# Substitutions in a nanobody against a phage N-6-adenine-methyltransferase

The target is a phage N-6-adenine-methyltransferase from Hyphomicrobiales.

Target sequence: MSGFIHAANSNEPGPRVYQPKFSGDNEWYTPARYVEMAREVMGAIDTDPASNATAQRTVRAATYYTAETNGLDKDWHGKVWMNPPYSRDLMPRFASKLISEYRSGRVTEAIVLTNNATDTAWFASLFDSAGAFCFTRGRIRFESPTKRNGGTLQMGQVFTYFGDKPARFYSVFSEIGHCMYAAMPAQQLTVAA

Starting nanobody, numbered sequentially along the chain: EVQLVESGGGLVQPGRSLTLSCAASGFTVGMYFVGWYRQAPGKQRELVALIYGGPTPYADSVKGRFTISRDNAKNSIYLQMNSLRPEDTALYYCAKIRFFSRLGTDDKGNYWGQGTQVTVSS

Here is the predicted structure of the unmutated complex.
């Protein structure tokens, strides 16, 4: 499932999040175009930590994990593509895990597709740790193996880039959205390894 | 193999200028976070400036005096240092930077050159 969409808690107060009902064949997947753009930036996809066999038809990661194998319990490595479960419980855990794996050096690059929930703690953590971002100009039309037309989420999406090739990400992803770089403060920073 | 070779350091009087150069091989400078660090005797290595595709950050202590630039055809970066002060005395390193975010950078996983010495003294 790198393109897997899992609805957030439907009884949450405030702004509504689209929460599609799931059955086995009703999952929604990232169109191949966006996965290929990520592959163009990173050169490969080594790990897809939040996936399934259907998503792998397009992602083709060297290693992938599913809900059953639980990517949160595994070491991730290399170039990561991730479209994590869009649930209140799981999204923060996957975001935190990615950041940890990137900081440890096991993950060398990552492109993460999420909704643009800029007011959440998990988004803030991704935003604080990433080098570049692309906010989509339109909404991604996700695909279903059982439905003929794509579906869109109630919110737009953002691709968040972790790695040392931000200009490549910016160049490739500018086609589909508003790209920006992280802006480092002027103060001098040296931190222990 | 990533390699970074600094040059252009030397002994200069206060108020004078120097240009540091860094020739890179094994990667394309235009695609990566690359920058200049310096380490004064007895001090921690500090970021001076870096260049990528976005705004060019400078350390407060050098802002307005130092300018980082890039020549993609020569695969090189430069540091123009004007109005040099004795406190600019340091070993200057070129680096390919592994971790960069809005919260800053660190030197874990950086690739470094050997450094070029800048000494500002009467």
């Amino acid at each position: 499932m790198s393109g897997f969409i899992h609805a957030a808690n439907s009884n949450e107060p405030g702004p509504r999040v689209y929460q599609p009902k799931f059955s086995g064949d009703n999952e929604w997947y990232t169109p191949a175009r966006y996965v290929e753009m990520a592959r163009e930036v990173m050169g490969a996809i080594d790990t897809d930590p939040a996936s399934n066999a259907t998503a792998q038809r397009t992602v083709r990661a060297a290693t992938y994990y599913t809900a059953e194998t639980n990517g949160l319990d595994k070491d991730w490595h290399g170039k990561v593509w991730m479209n994590p479960p869009y649930s209140r419980d799981l999204m923060p855990r996957f975001a935190s895990k990615l950041i940890s794996e990137y900081r440890s050096g096991r993950v060398t690059e990552a492109i993460v597709l999420t909704n643009n929930a800029t007011d959440t703690a998990w988004f803030a953590s991704l935003f604080d740790s990433a080098g570049a971002f692309c906010f989509t100009r339109g909404r991604i039309r996700f695909e279903s193996p059982t439905k003929r037309n794509g579906g869109t989420l109630q919110m737009g999406q953002v691709f968040t880039y972790f790695g040392d090739k931000p200009a490549r990400f910016y160049s490739v992803f500018s086609e589909i959205g508003h790209c920006m770089y992280a802006a480092m403060p002027a103060q001098q920073l040296t931190v222990a390894a | 193999e990533v390699q970074l070779v600094e040059s252009g350091g030397g002994l200069v009087q206060p108020g004078r200028s120097l240009t540091l150069s860094c020739a890179a091989s094994g990667f394309t400078v235009g695609m990566y976070f690359v920058g200049w660090y310096r380490q004064a005797p007895g001090k921690q290595r500090e970021l001076v400036a870096l260049i990528y595709g976005g705004p060019t950050p400078y350390a407060d202590s050098v802002k307005g005096r130092f300018t980082i630039s890039r020549d993609n055809a020569k695969n090189s970066i430069y540091l123009q240092m004007n109005s040099l002060r004795p406190e600019d005395t340091a070993l200057y390193y070129c680096a390919k930077i592994r971790f960069f975010s809005r919260l800053g950078t660190d030197d874990k996983g950086n690739y470094w050159g050997q450094g070029t010495q800048v000494t500002v003294s009467s």

Every structure and every verdict on binding here is computed rather than measured.

## F100->V and D106->S

In the binder's CDR3, F100 rests against target A182 and M184, and D106 forms a salt bridge with target R103. Do F100->V and D106->S tend to improve or spoil predicted binding?

They seem to do neither, so the starting design remains the baseline. V100 only grazes the target and S106 has no lasting contact, suggesting that the ring and the bridge are dispensable, or that opposing effects cancel.

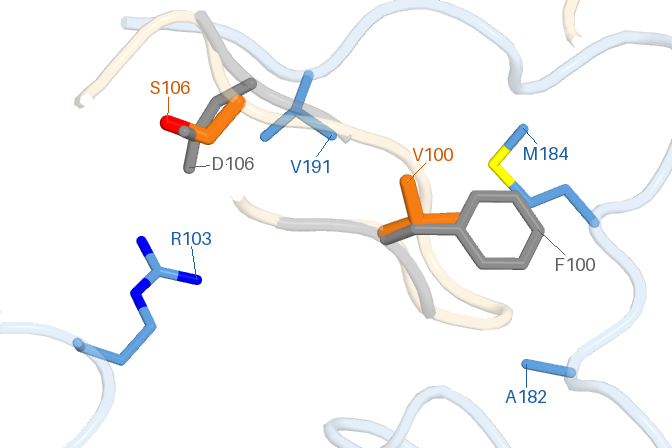
F100->V and D106->S near target R103, A182 and M184, with old side chains gray, new ones orange and target residues blue. These views use one predicted model apiece and draw its polar contacts as dashes; the discussion ignores those that don't recur across predictions.

## R102->W

The binder's R102, in CDR3, lies against target F127 and D128 and forms a salt bridge with the latter. Is there any binding penalty from R102->W?

Yes, a penalty is predicted, and the baseline stands. The design cannot be placed reliably on the target. Tryptophan offers a broad surface but no charge, so losing the salt bridge is a plausible cause.

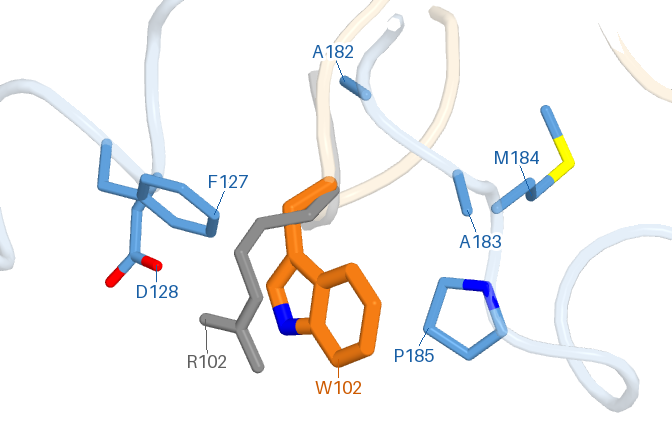
R102->W near target F127 and D128.

## G53->Y and S101->Q

G53 in CDR2 just brushes target Y181. S101 in CDR3 hydrogen-bonds to the backbone of target D128 and touches S129. Is binding preserved, improved or reduced following G53->Y and S101->Q?

Predicted binding is greatly reduced, and neither substitution is kept. No dependable arrangement emerges. Both put larger residues in place of small ones, so either might crowd the interface.

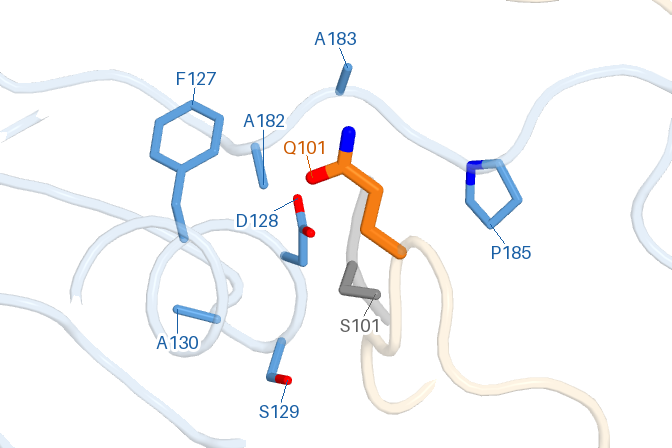
S101->Q near target D128, S129 and A130.

## M31->D and F100->V

M31 in CDR1 leans on target R168, while the binder's F100 meets target A182 and M184. Does binding rise after M31->D and F100->V?

Yes, it is predicted to rise, and this design becomes the baseline. D31 stays against R168 and adds a backbone-to-backbone hydrogen bond with target A167, while V100 keeps the M184 contact. An acidic residue may suit the positive R168, although neither substitution is tested alone.

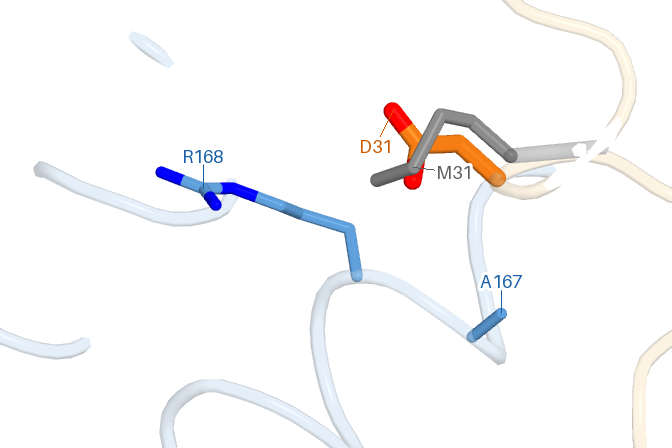
M31->D beside target A167 and R168.

## G30->A and D107->R

G30 in CDR1 lightly touches target A167, as D107 in CDR3 does target Q188. Do G30->A and D107->R impair binding?

Yes, modelled binding is impaired, so the baseline holds. A30 still skims A167, and R107 grazes target Q187, V191 and A192. The binder shifts, gaining contacts with target Y181 and G131 but losing its K96 salt bridge to target D164 and its Y52 hydrogen bond to target A182. Those losses may outweigh the gains.

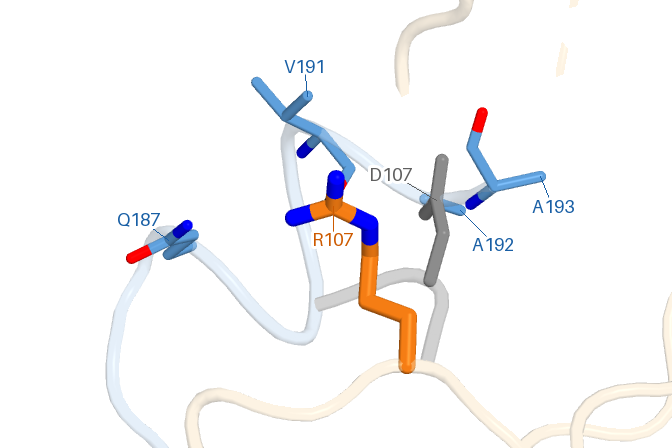
D107->R near target Q187, V191 and A192, with the old binder laid onto the new pose.

## L50->F and R102->F

L50 in CDR2 sits against target M184, and the binder's R102 pairs with target D128. Is complex formation favored or disfavored by L50->F and R102->F?

It is strongly disfavored in the prediction, and both are dropped. The binder finds no well-defined position. Phenylalanine cannot replace the arginine's charge, and a ring at position 50 may add crowding.

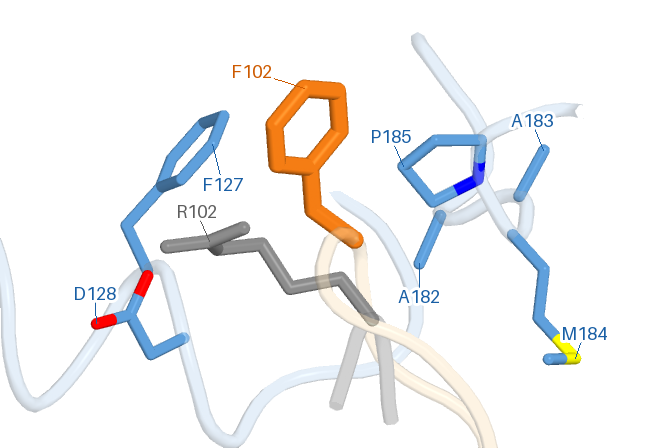
R102->F near target F127, D128 and M184.

## F99->Y and T105->I

In CDR3, F99 rests on target Y102, and the backbone of T105 hydrogen-bonds to those of target Q187 and L189. Would you expect F99->Y and T105->I to improve or spoil binding?

They improve predicted binding and are carried into the baseline. Y99 keeps the packing and adds a hydrogen bond to the backbone of target Y102. I105 trades the backbone bonds for contact with target M184, from which the binder's V100 withdraws. The new hydrogen bond, the nonpolar fit of isoleucine with methionine, or both could be responsible.

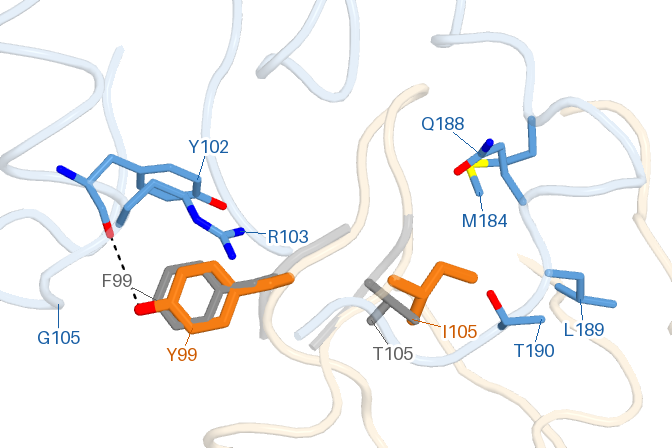
F99->Y and T105->I with target Y102, M184 and L189.

## V100->Y and L103->R

In CDR3, V100 now only skims target S129, A130, G131 and M184, while L103 lies against target D128. Do V100->Y and L103->R carry a binding penalty?

Yes, the prediction shows a penalty, and the baseline stays. Yet Y100 hydrogen-bonds to the backbones of target A182 and M184, and the new arginine forms a salt bridge with D128. The binder's F33 loses a backbone hydrogen bond with target D164, so local gains may come at the expense of fit elsewhere.

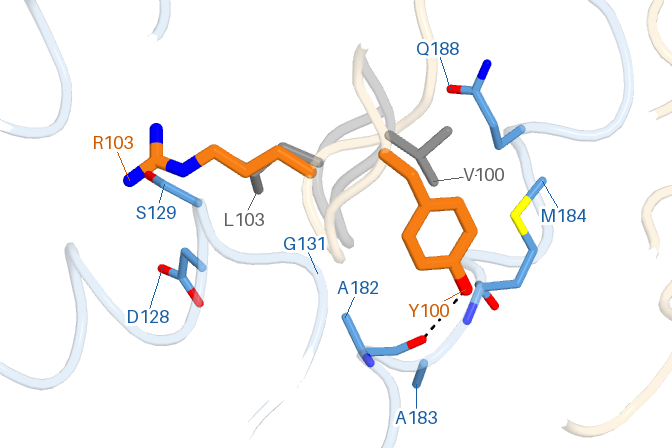
V100->Y and L103->R with target D128, A182 and M184.

## L103->K

The binder's L103 presents a nonpolar side chain to the acidic target D128. Does L103->K leave binding preserved, improved or reduced?

Predicted binding is preserved, and the baseline keeps its leucine. K103 touches D128 without forming a salt bridge, so its hydrocarbon stem may simply do the same job as leucine.

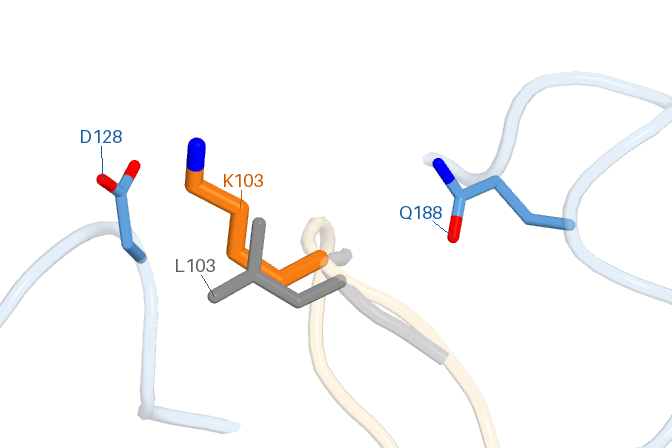
L103->K near target D128 and Q188.

## Y58->R and R102->G

Y58 in CDR2 makes a glancing contact with target L189, and the binder's R102 engages target F127 and D128. Will binding rise after Y58->R and R102->G?

No, predicted binding falls steeply, and neither is retained. The modelled placement is too uncertain to interpret. Glycine removes the side chain that supplies both packing and charge, though R58 may contribute to the loss.

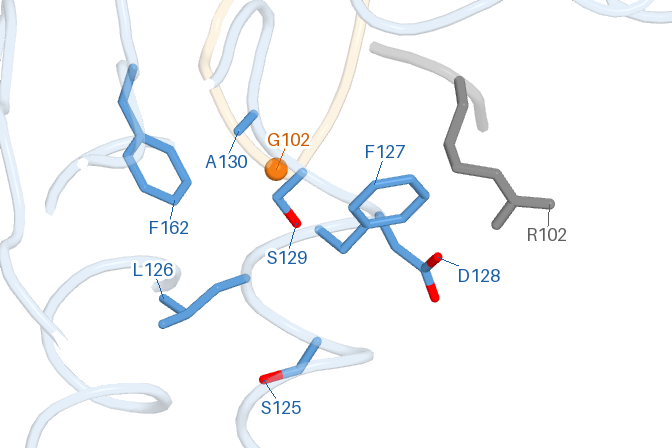
R102->G near target F127 and D128, with the variant laid onto the earlier design's pose.

## Y99->V and R102->Y

The binder's Y99 touches and hydrogen-bonds to target Y102, while its own R102 bridges to target D128. Is binding impaired by Y99->V and R102->Y?

Yes, severely in the prediction, and the baseline is unchanged. No trustworthy pose results. Valine lacks tyrosine's reach and hydroxyl, and tyrosine lacks arginine's charge, so two CDR3 anchors may be lost together.

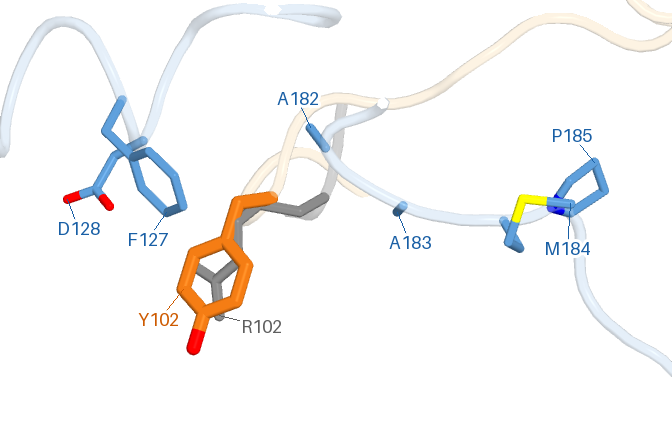
R102->Y near target F127, D128 and A182.

## Y99->V and D107->Y

In CDR3, Y99 holds target Y102, and D107 now rests against target V191. Do Y99->V and D107->Y favor or disfavor complex formation?

They are predicted to disfavor it heavily and are set aside. The binder shifts, bringing V99 against target D164 and P166 and leaving Y107 without a stable partner. Its F33 leaves D164 and meets target Y181 and P185. The tyrosine at 99 may help hold the binder in register, but its effect is not isolated.

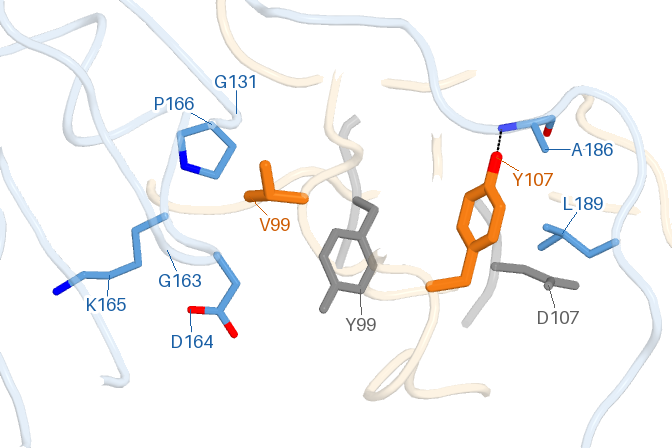
Y99->V and D107->Y with target D164, P166 and L189, the old binder laid onto the new pose.

## G53->M

G53 in CDR2 has only faint contact with target Y181. Does G53->M tend to improve or spoil binding?

It spoils predicted binding badly, so glycine stays. As with the design carrying tyrosine here, no reliable complex appears. There may be no room for a large side chain, or the loop may need a backbone shape that glycine adopts most easily.

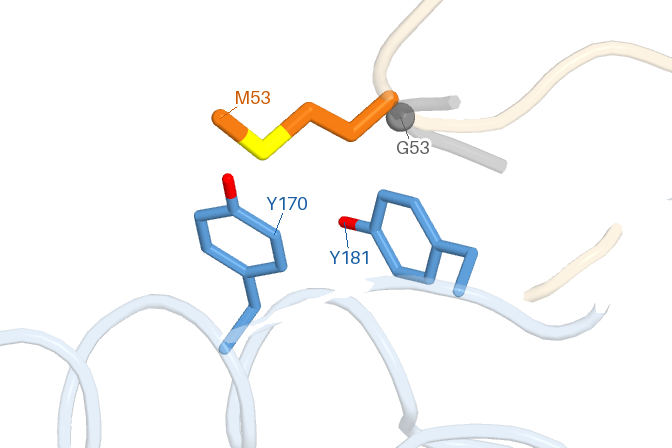
G53->M near target Y170 and Y181.

## F33->N

F33 in CDR1 lies against target D164 and P166, and its backbone hydrogen-bonds to that of D164. Any binding penalty from F33->N?

None; the prediction shows a bonus, and this design becomes the baseline. N33 keeps the same contacts, so they do not explain the gain. Elsewhere, the binder's Y52 and V100 gain contact with target M184 and its R98 bonds to the backbone of target V107, while its D31 loses the bond to A167 and its P57 leaves M184. A smaller polar residue beside D164 may let the loops settle better.

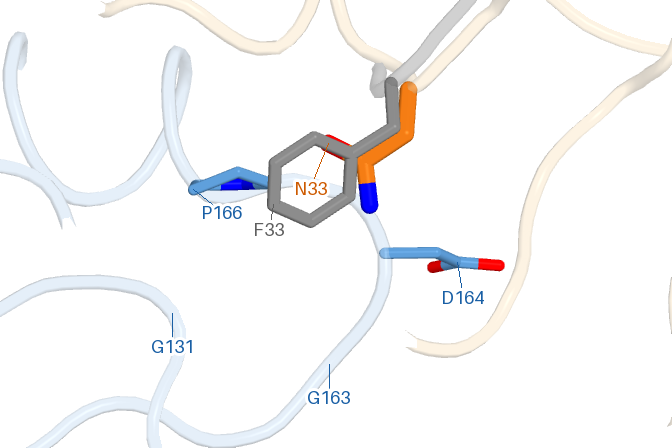
F33->N beside target D164 and P166.

## N33->E

The binder's N33 now occupies that spot against target D164 and P166. Does binding strengthen after N33->E?

No, predicted binding drops sharply, and asparagine remains. The design has no convincing placement. Since uncharged phenylalanine and asparagine both fit, repulsion between glutamate and D164 is a likely reason.

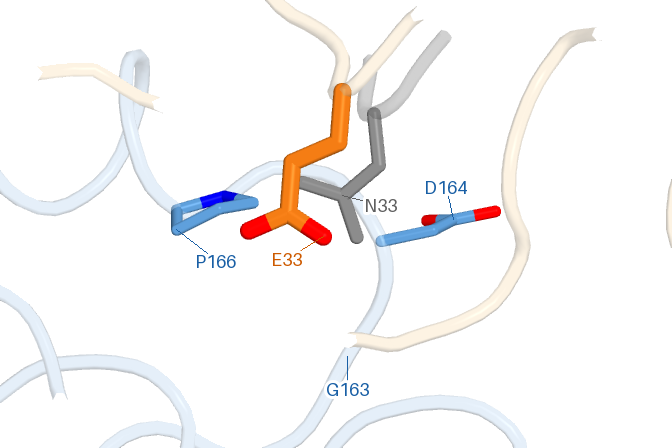
N33->E near target G163, D164 and P166.

## G54->R and L103->V

G54 in CDR2 grazes target Y181, and L103 in CDR3 touches target D128. Do G54->R and L103->V impair binding?

Yes, computed binding is greatly impaired, and the baseline stands. R54 lies against Y181, V103 still reaches D128, and the binder's Y52 gains contacts with target G131 and P166. These contacts do not explain the loss, though replacing glycine could strain CDR2.

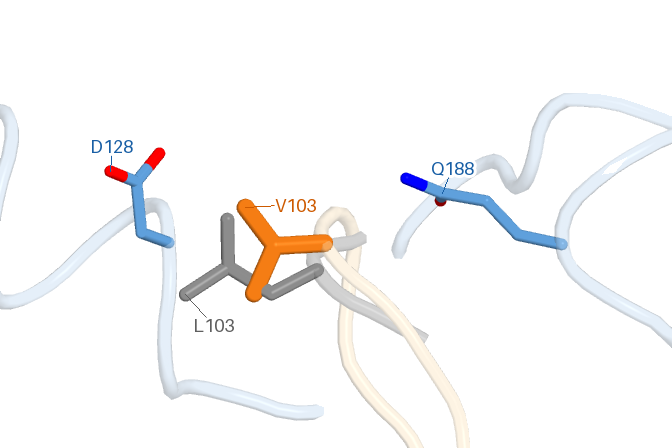
L103->V near target D128 and Q188.

## Y52->F and R98->G

Y52 in CDR2 touches target Y181 and M184 and hydrogen-bonds to the backbone of A182. R98 in CDR3 bonds to the backbone of target V107. Is the complex favored or disfavored by Y52->F and R98->G?

It is strongly disfavored in the model, and neither is kept. F52 rests against target G131, Y181 and A182, while G98 scarcely reaches target D164. Both hydrogen bonds vanish, as does the one from the binder's Y99 to target Y102, suggesting that packing alone cannot replace them.

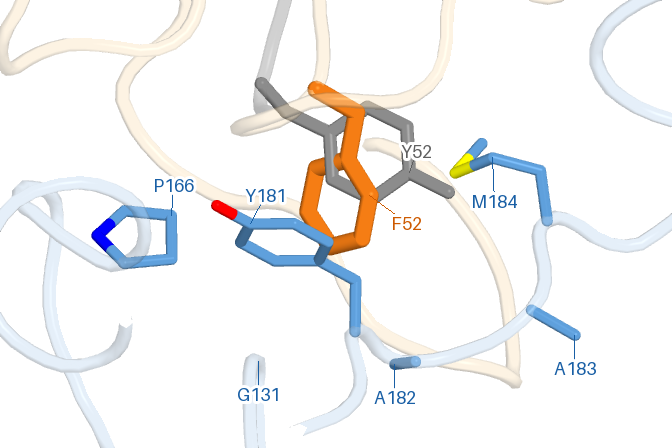
Y52->F with target G131, Y181 and A182.

## P57->Y and R102->G

P57 in CDR2 meets target L189, and the binder's R102 holds target F127 and D128. Is binding preserved, improved or reduced with P57->Y and R102->G?

Predicted binding is reduced, so the baseline stays. The binder shifts, with Y57 against target M184 and P185 and G102 making a backbone-to-backbone hydrogen bond with D128. These contacts apparently cannot offset the losses, which include the salt bridge and the packing against L189.

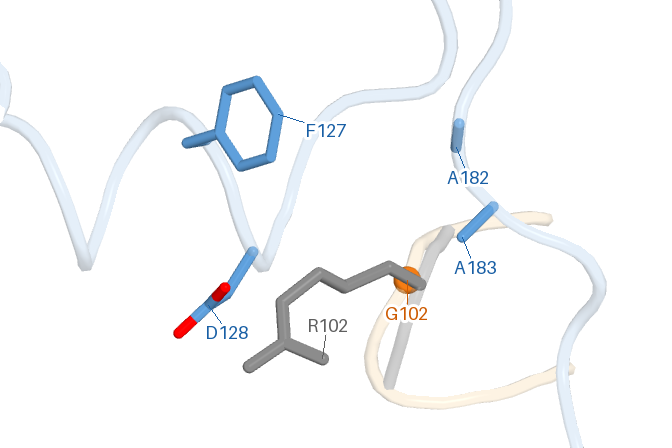
R102->G near target F127, D128 and A183.

## What this target wants from a binder

The best design carries M31->D, F33->N, F99->Y, F100->V and T105->I. It is predicted to bind far better than the start, and its interface is modelled with confidence.

Best sequence: EVQLVESGGGLVQPGRSLTLSCAASGFTVGDYNVGWYRQAPGKQRELVALIYGGPTPYADSVKGRFTISRDNAKNSIYLQMNSLRPEDTALYYCAKIRYVSRLGIDDKGNYWGQGTQVTVSS

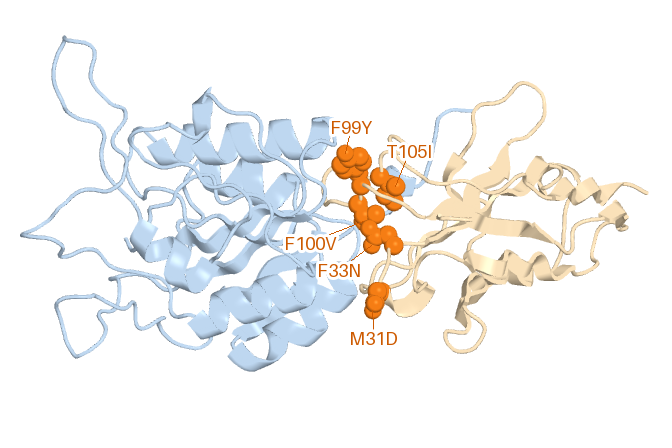
The whole final complex, with the target pale blue, the binder pale orange and side chains that differ from the start as orange spheres.

In CDR3, the predictions favor arginine at 102 against target F127 and D128, since every design replacing it fares worse. They also favor tyrosine at 99 against target Y102 and nonpolar V100 and I105 against target M184, although that evidence comes from paired substitutions. Position 103 accepts leucine or lysine.

In CDR1, they favor neutral, polar asparagine at 33 beside target D164, which also pairs with the binder's K96, and possibly aspartate at 31 near target R168. The best design retains hydrogen bonds to the target's backbone from Y52, R98 and S101.

The predictions argue against glutamate at binder position 33, bulky residues at 53 and perhaps 54, and loss of the charge at 102. They give no assurance that extra contacts help, and the designs that shift the binder into another pose all fare worse.